Notebook on a nanobody against an HTH CENPB-type domain

The most distinctive feature of this site is a helix glutamate that takes backbone hydrogen bonds from the binder while lying beside both greasy and positively charged neighbors. It belongs to the target, an HTH CENPB-type domain-containing protein from Dothideomycetes. The binder is a nanobody.

Target sequence: MSPLELALDELKSLEPGEKFNFTATANKYGCDRSTLSKRFRGVQRSREEKHENQRHLNNQQEKSLLQYIDDLCKRGLPPTHHMLQNFAKEICRHPVGKHWPGRFLKRHNYSIFSK
Starting nanobody: QVQLVESGGGSVQAGGSLRLSCAASGVTDEILVMGWFRQAPGKQREFVAAILVRSGNTYYADSVKGRFTITRDNAKNTMYLQMDSLKPEDTAVYYCNALLRSSSGSLLPYWGQGTQVTVSS

Predicted structure:
Amino acid sequence: MSPLELALDELKSLEPGEKFNFTATANKYGCDRSTLSKRFRGVQRSREEKHENQRHLNNQQEKSLLQYIDDLCKRGLPPTHHMLQNFAKEICRHPVGKHWPGRFLKRHNYSIFSK
Amino acid sequence: QVQLVESGGGSVQAGGSLRLSCAASGVTDEILVMGWFRQAPGKQREFVAAILVRSGNTYYADSVKGRFTITRDNAKNTMYLQMDSLKPEDTAVYYCNALLRSSSGSLLPYWGQGTQVTVSS
């Protein structure tokens, strides 16, 4: 592995909140500090983007759920986020996070569900 | 082939009770959600109640909450709607609905043919 790859692998192995120093790590492995910094910040953004975009349901499942929810809401049951979590859990067979309902509604531009 | 068959509809005086049944047959896929919708003449179909099969969680339209109770017999793929304190406004055709998950993961809705409920004042 190149010096840069070794330095990057050390930074990737750190626990969340663990302190590190780009200059010290770059010097340890003999690579460019600014290149290491750019590469590692790209890793952090990619991890954050992946976590933020976790969907749990495929496109067809989301379309069908949206249609079912639309039928419920137009004529008698405004959805809550808790209700949406329960419906998603029924479909994907595992819990979804408390922020998943908001992401789902925003993804489909579903403004009549302001809850 | 999947079939949903409603029964238990009829005529009753205001304040009375009815119990609707929905039997699901020909089901080879997983049933995720079962529910009841209703349609009065000249109106759009509206939600009444639903039950999530795996969790047992239930949901009700505000207009029926406290008066209607949805239950399910897991052994028979049969859902029930106990309707108490019936009002003339509850007069409608009641439809059973189920949302199934196919082996490919697709969500497929199925509807019954409906059963008439008439509540006279």

The glutamate is target Glu90. In the starting design, the backbones of binder Val53 and Arg54, both in CDR2, hydrogen-bonded to it. Around it lay target Phe87, Ile91 and Arg93, with Tyr68, Leu72, Leu77 and Met83 extending the greasy surface. Residues are numbered sequentially along each chain. Nothing here was measured: the structures are computed, and each effect was read from how a structure prediction model rated one interface against another. The starting design was the first parent.

Round 1. The changes were E30D + Y59A. In CDR1, Glu30 made a salt bridge with target Arg93; in CDR2, Tyr59 packed against Leu77, Met83 and Phe87 and hydrogen-bonded to Asn86. The pair was predicted to be strongly deleterious, so the parent stayed. The model no longer placed the binder reliably. Alanine is far smaller than tyrosine and has no polar group to offer Asn86, a likely part of the loss, though the round cannot separate the two changes.

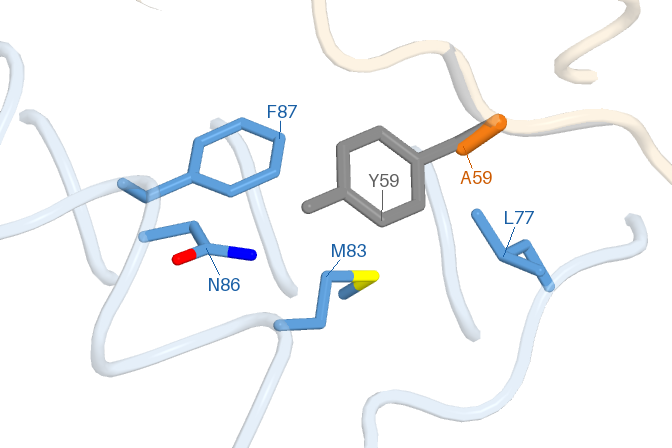
Y59A laid onto the earlier design's pose, with the old side chain in gray, the new one in orange and target Leu77, Met83, Asn86 and Phe87 in blue. The close-ups each come from a single predicted structure, whose polar contacts are dashed; a bond that most other predictions lack is treated as absent in the text.

Round 2. The changes were L52A + R54F, both in CDR2. Leu52 packed on target Asn86, Phe87 and Glu90. Arg54 gave Glu90 a backbone hydrogen bond, while its positive side chain sat near Arg93. The double change was expected to be a far weaker binder, and the parent was kept. No dependable pose remained to read contacts from. Alanine's smaller greasy surface may have contributed, but the share owed to each change is unknown.

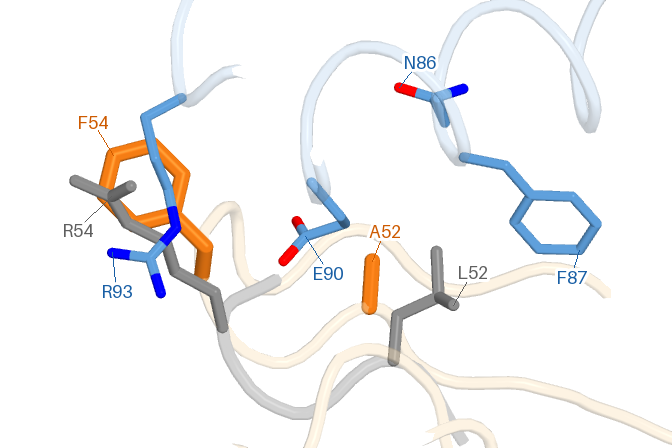
L52A and R54F beside target Asn86, Phe87, Glu90 and Arg93.

Round 3. The change was Y59I, alone. The parent's Tyr59 still had its packing on Leu77, Met83 and Phe87 and its hydrogen bond to Asn86. Isoleucine was expected to hurt badly, and the parent stood. Again the binder's placement became unreliable. Isoleucine is greasy but has neither an aromatic ring nor a hydroxyl, which suggests that grease alone does not replace tyrosine here.

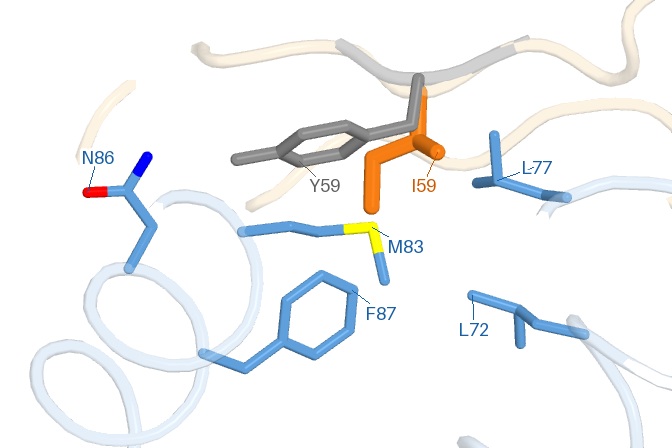
Y59I laid onto the earlier design's pose, near target Leu72, Leu77, Met83, Asn86 and Phe87.

Round 4. The changes were S55P + L107F. Ser55, in CDR2, only grazed target Glu90. Leu107, in CDR3, packed on Gln61, Ser64 and Ile91 and hydrogen-bonded to Gln60 through its backbone. The pair was predicted to be severely harmful, leaving the parent in place. With no trustworthy pose, the cause is open; phenylalanine's larger size may have fitted poorly where leucine had been, and proline may have disturbed the loop.

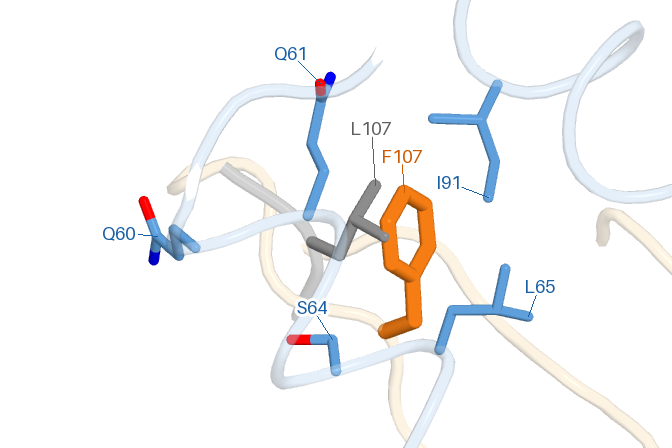
L107F with target Gln60, Gln61, Ser64, Leu65 and Ile91.

Round 5. The changes were V53H + Y59W, both in CDR2. Val53 contributed a backbone hydrogen bond to target Glu90, and Tyr59 made the contacts already described. This version was expected to be a much weaker binder, and the parent was unchanged. The model lost its confident placement once more. Tryptophan keeps an aromatic surface but is bulkier than tyrosine, so size may matter at 59; the histidine at 53 leaves that uncertain.

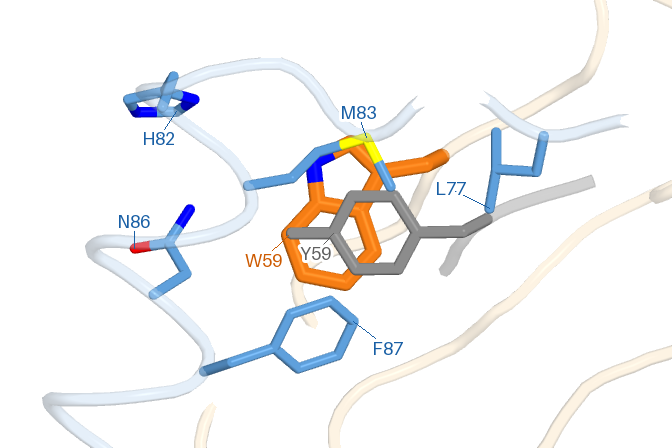
Y59W near target Leu77, His82, Met83, Asn86 and Phe87.

Round 6. The change was I31P in CDR1, where Ile31 had no steady contact with the target. It was predicted to be plainly beneficial, and the proline version became the parent. Pro31 touched nothing on the target either. Elsewhere, binder Phe37 gained packing on Leu72 and Arg75, while the Glu30 salt bridge with Arg93, the Gln44 hydrogen bond to Arg75 and Leu32's packing on Ile91 disappeared. Binder Arg45 also came near the like-charged Arg75. These mixed shifts do not explain the gain; proline's rigidity may have helped shape the loop.

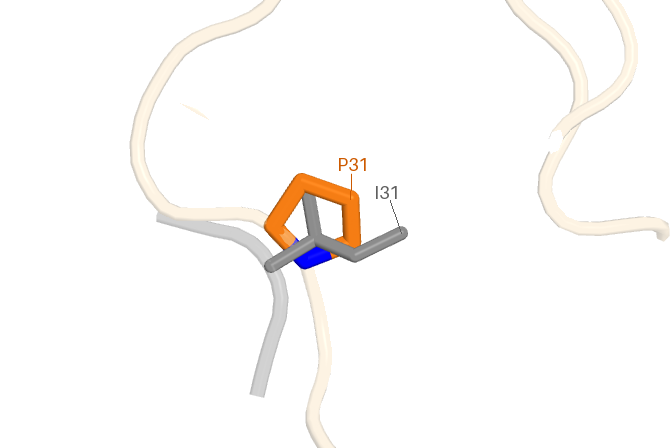
I31P, with no target residue close enough to be drawn.

Round 7. The change was L32K in CDR1. In the parent, Leu32 packed on target Glu90. Lysine was expected to hurt severely, and the Pro31 parent was retained. No reliable pose emerged. Lysine's charge could in principle suit Glu90, but positive Arg93 is also nearby and leucine's greasy surface was gone, which may be why the swap was unfavorable.

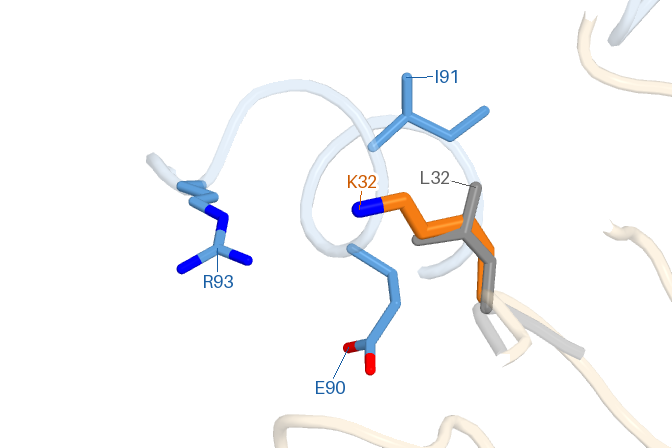
L32K near target Glu90, Ile91 and Arg93.

Round 8. The changes were V33L + N97D. Val33, in CDR1, packed on target Tyr68; Asn97, in CDR3, made only slight contact with the same tyrosine. Together they were predicted to be highly deleterious, and the parent held. The binding pose could not be trusted, so the contacts give no explanation. Leucine's extra bulk and aspartate's new negative charge are both possible causes, and neither was isolated.

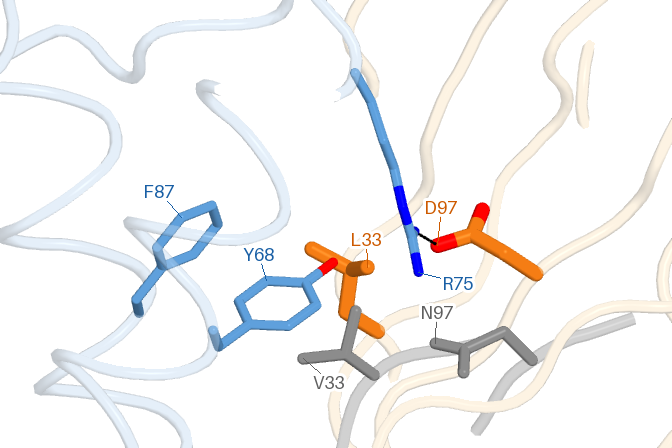
V33L and N97D near target Tyr68, Arg75 and Phe87.

Round 9. The changes were L32M + A50L. Leu32 packed on target Glu90, while Ala50, in CDR2, made no steady contact. The pair was expected to be a plainly stronger binder and became the parent. Met32 packed on both Glu90 and Ile91, and Leu50 now packed on Leu72 and Phe87. More greasy contact probably helped, though the credit cannot be divided between the two.

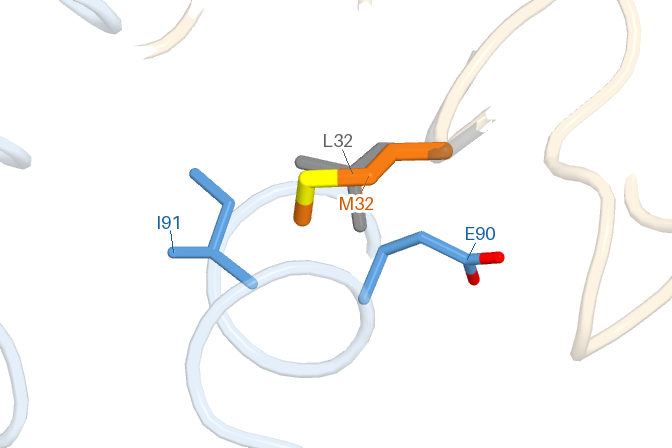
L32M beside target Glu90 and Ile91.

Round 10. The changes were V33L + Y59Q. Val33 packed on target Tyr68; Tyr59 packed on Met83 and hydrogen-bonded to Asn86. The combination was expected to hurt greatly, and the parent from round 9 remained. No dependable placement survived. Glutamine can still form hydrogen bonds but lacks tyrosine's aromatic surface, a plausible weakness, with the change at 33 as a second suspect.

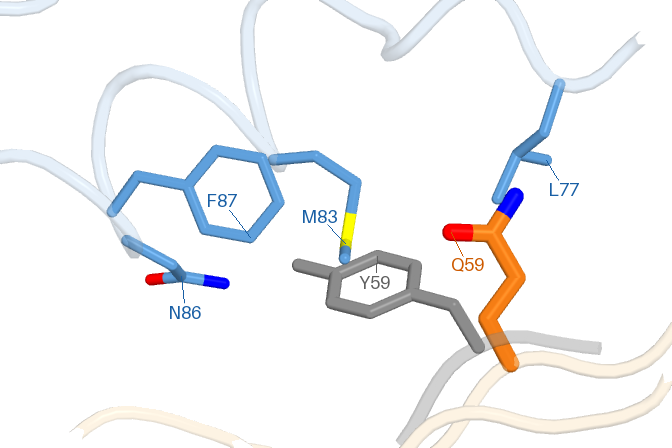
Y59Q near target Leu77, Met83, Asn86 and Phe87.

Round 11. The change was S106N in CDR3, where Ser106 hydrogen-bonded to target Gln60. It was predicted to be neutral, so the parent was not replaced. Asn106 packed on Gln60 instead of hydrogen-bonding to it, while neighboring Leu107 gained a backbone hydrogen bond to Gln60 and packing on Gln61. Both side chains are small and polar, which may be why the exchange balanced out.

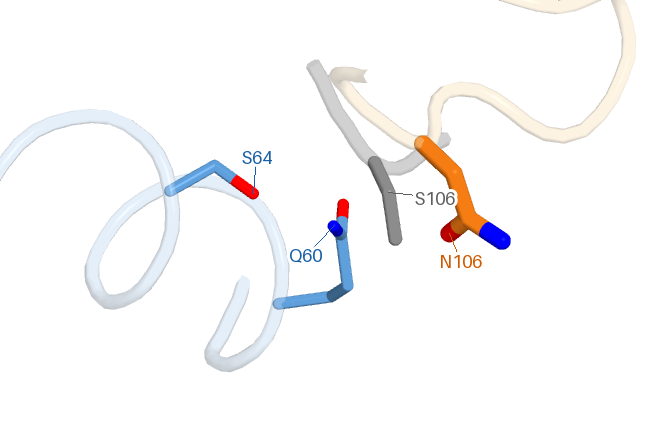
S106N near target Gln60 and Ser64.

Round 12. The changes were S55F + R101H. Ser55 hydrogen-bonded to target Glu90. Arg101, in CDR3, used its side chain to hydrogen-bond to the backbone of Ile91, but sat near like-charged Arg93. The pair was predicted to be clearly helpful and became the parent. Phe55 packed across Lys89, Glu90 and Arg93 and added a backbone hydrogen bond to Glu90; His101 made only light contact. The broad aromatic surface, the easing of charge near Arg93, or both may account for the gain.

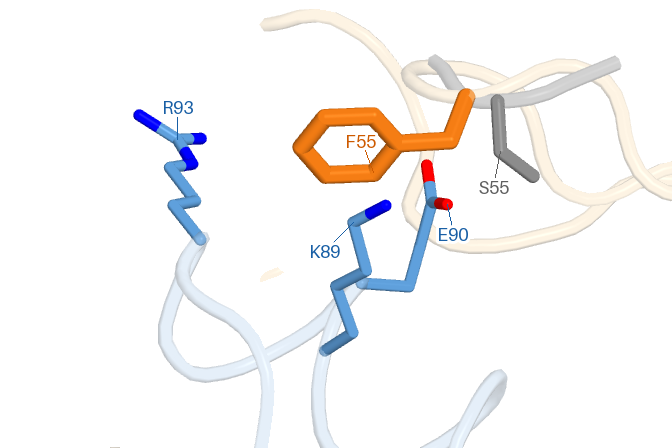
S55F beside target Lys89, Glu90 and Arg93.

Round 13. The change was F55R, alone. Phe55 had its packing on target Lys89, Glu90 and Arg93 and its backbone hydrogen bond to Glu90. Arginine was expected to be a weaker binder by a plain margin, and the Phe55 parent stayed. Arg55 kept the backbone bond and packed on Lys89 and Glu90, but no longer on Arg93. Its positive charge beside Lys89 is the likely drawback.

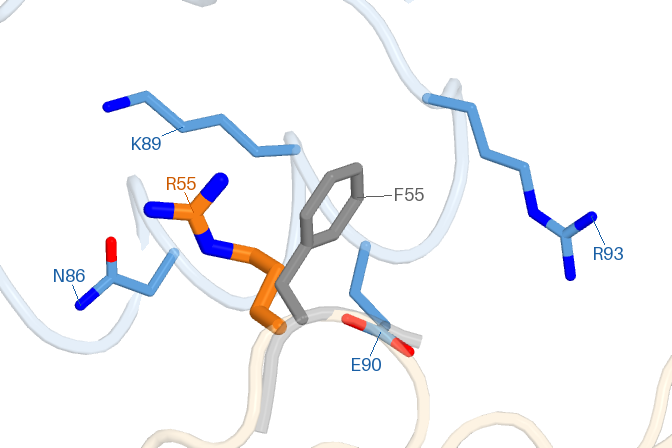
F55R near target Asn86, Lys89, Glu90 and Arg93.

Round 14. The changes were F55N + G105S. Phe55 made the contacts just described; Gly105, in CDR3, lay lightly against Asn58, Gln60 and Gln61. The pair was predicted to be harmful, plainly but not drastically, and the parent was kept. Asn55 hydrogen-bonded to Glu90 and to the backbone of Asn86, yet its packing was gone; Ser105 changed little in contact. Added polar bonds probably did not repay the lost aromatic surface.

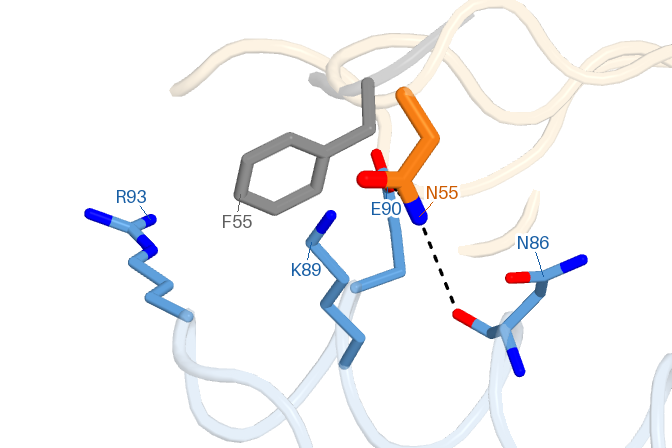
F55N near target Asn86, Lys89, Glu90 and Arg93.

Round 15. The changes were L52S + S104R. Leu52 packed on target Asn86, Phe87 and Glu90, and Ser104, in CDR3, made faint contact with Asn58 and Gln60. Together they were predicted to be strongly deleterious, so the parent persisted. Ser52 hydrogen-bonded to Glu90 but no longer packed on Asn86 or Phe87, while Arg104 only brushed Gln60. Loss of greasy surface at 52 is a likely contributor.

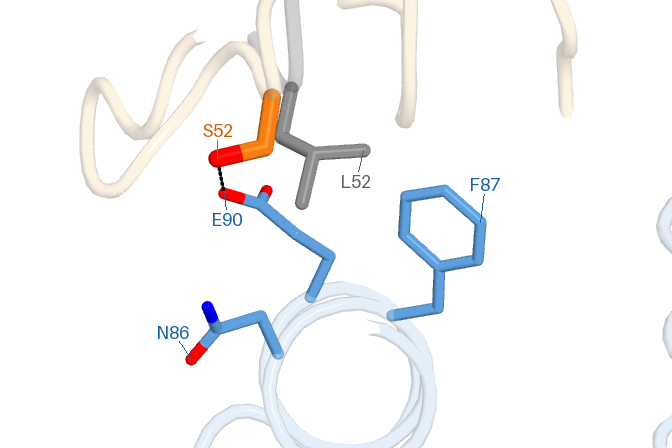
L52S, from the version paired with S104R, near target Asn86, Phe87 and Glu90.

Round 16. The change was L52S, alone, against the same Leu52 contacts. It was expected to hurt plainly, though less drastically than the pair in round 15, and the parent stood. Ser52 again hydrogen-bonded to Glu90 while losing Asn86 and Phe87, and Val53's backbone bond to Glu90 also vanished. The single change suggests that a small polar side chain is a poor exchange for leucine here.

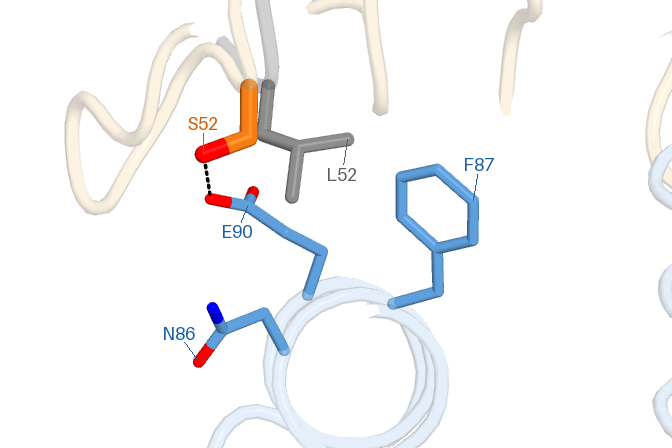
L52S as a single change, near target Asn86, Phe87 and Glu90.

Round 17. The changes were M32N + L107T. Met32 packed on target Phe87, Glu90 and Ile91; Leu107 packed on Ser64 and Ile91, with a backbone hydrogen bond to Ser64. The pair was expected to be a far weaker binder, and the parent remained. Asn32 kept only Ile91, and Thr107 had no steady contact. Both replacements are more polar and offer less greasy surface, a likely reason, but their effects cannot be separated.

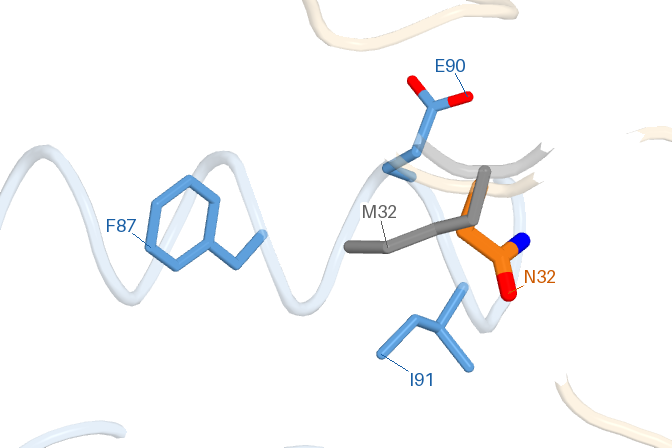
M32N near target Phe87, Glu90 and Ile91.

Round 18. The changes were L52F + G105D. Leu52 packed on target Asn86, Phe87 and Glu90; Gly105 made slight contact with Asn58, Gln60 and Gln61. The pair was predicted to be plainly harmful, and the parent was left as it was. Phe52 packed on the same three residues, and Asp105 gained a hydrogen bond to Asn58. The direct contacts therefore do not explain the result, though Met32's packing on Phe87 and Phe47's on Leu72 were lost.

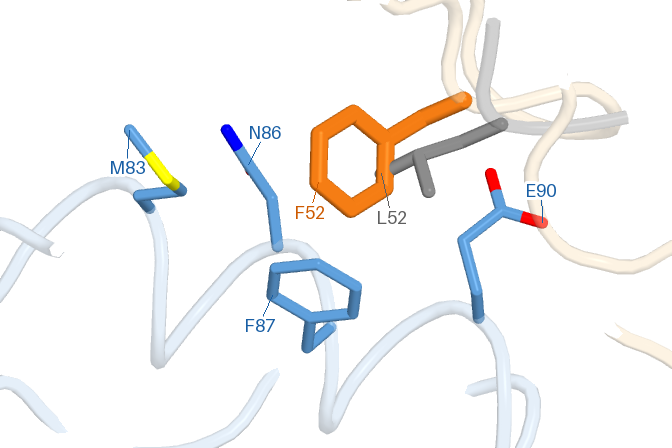
L52F near target Met83, Asn86, Phe87 and Glu90.

The best design overall was the parent set in round 12, carrying I31P + L32M + A50L + S55F + R101H. It was predicted to be a far stronger binder than the starting design.

Final nanobody: QVQLVESGGGSVQAGGSLRLSCAASGVTDEPMVMGWFRQAPGKQREFVALILVRFGNTYYADSVKGRFTITRDNAKNTMYLQMDSLKPEDTAVYYCNALLHSSSGSLLPYWGQGTQVTVSS

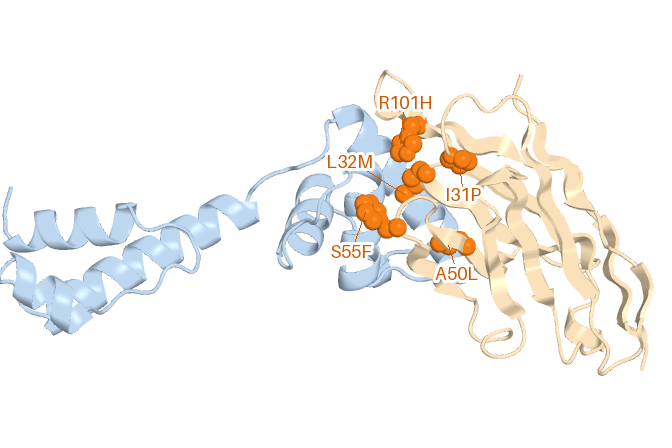
The whole final complex, with the target in pale blue, the binder in pale orange and the side chains that differ from the start as orange spheres.

What this target wants from a binder, as far as the predictions go, is a greasy CDR1 and CDR2 surface around Phe87, Glu90 and Ile91, with backbone hydrogen bonds to Glu90. Position 59 favors tyrosine: isoleucine alone was strongly unfavorable, and alanine, tryptophan and glutamine fared badly in pairs. Position 52 favors leucine over serine; alanine and phenylalanine also lost, but only alongside other changes. Position 55 favors phenylalanine over arginine, and extra positive charge near Lys89 and Arg93 is best avoided. Asparagine there also lost, in a pair.

Position 32 suits a greasy side chain. Lysine alone was strongly unfavorable, while methionine's gain came together with leucine at 50. Valine at 33 and leucine at 107 look worth keeping, but their replacements were never tested alone. Position 106 tolerates either serine or asparagine. Proline at 31 was favored without touching the target, a reminder that a helpful change need not add a contact of its own. The benefit of histidine at 101 remains unproven, because it arrived with Phe55.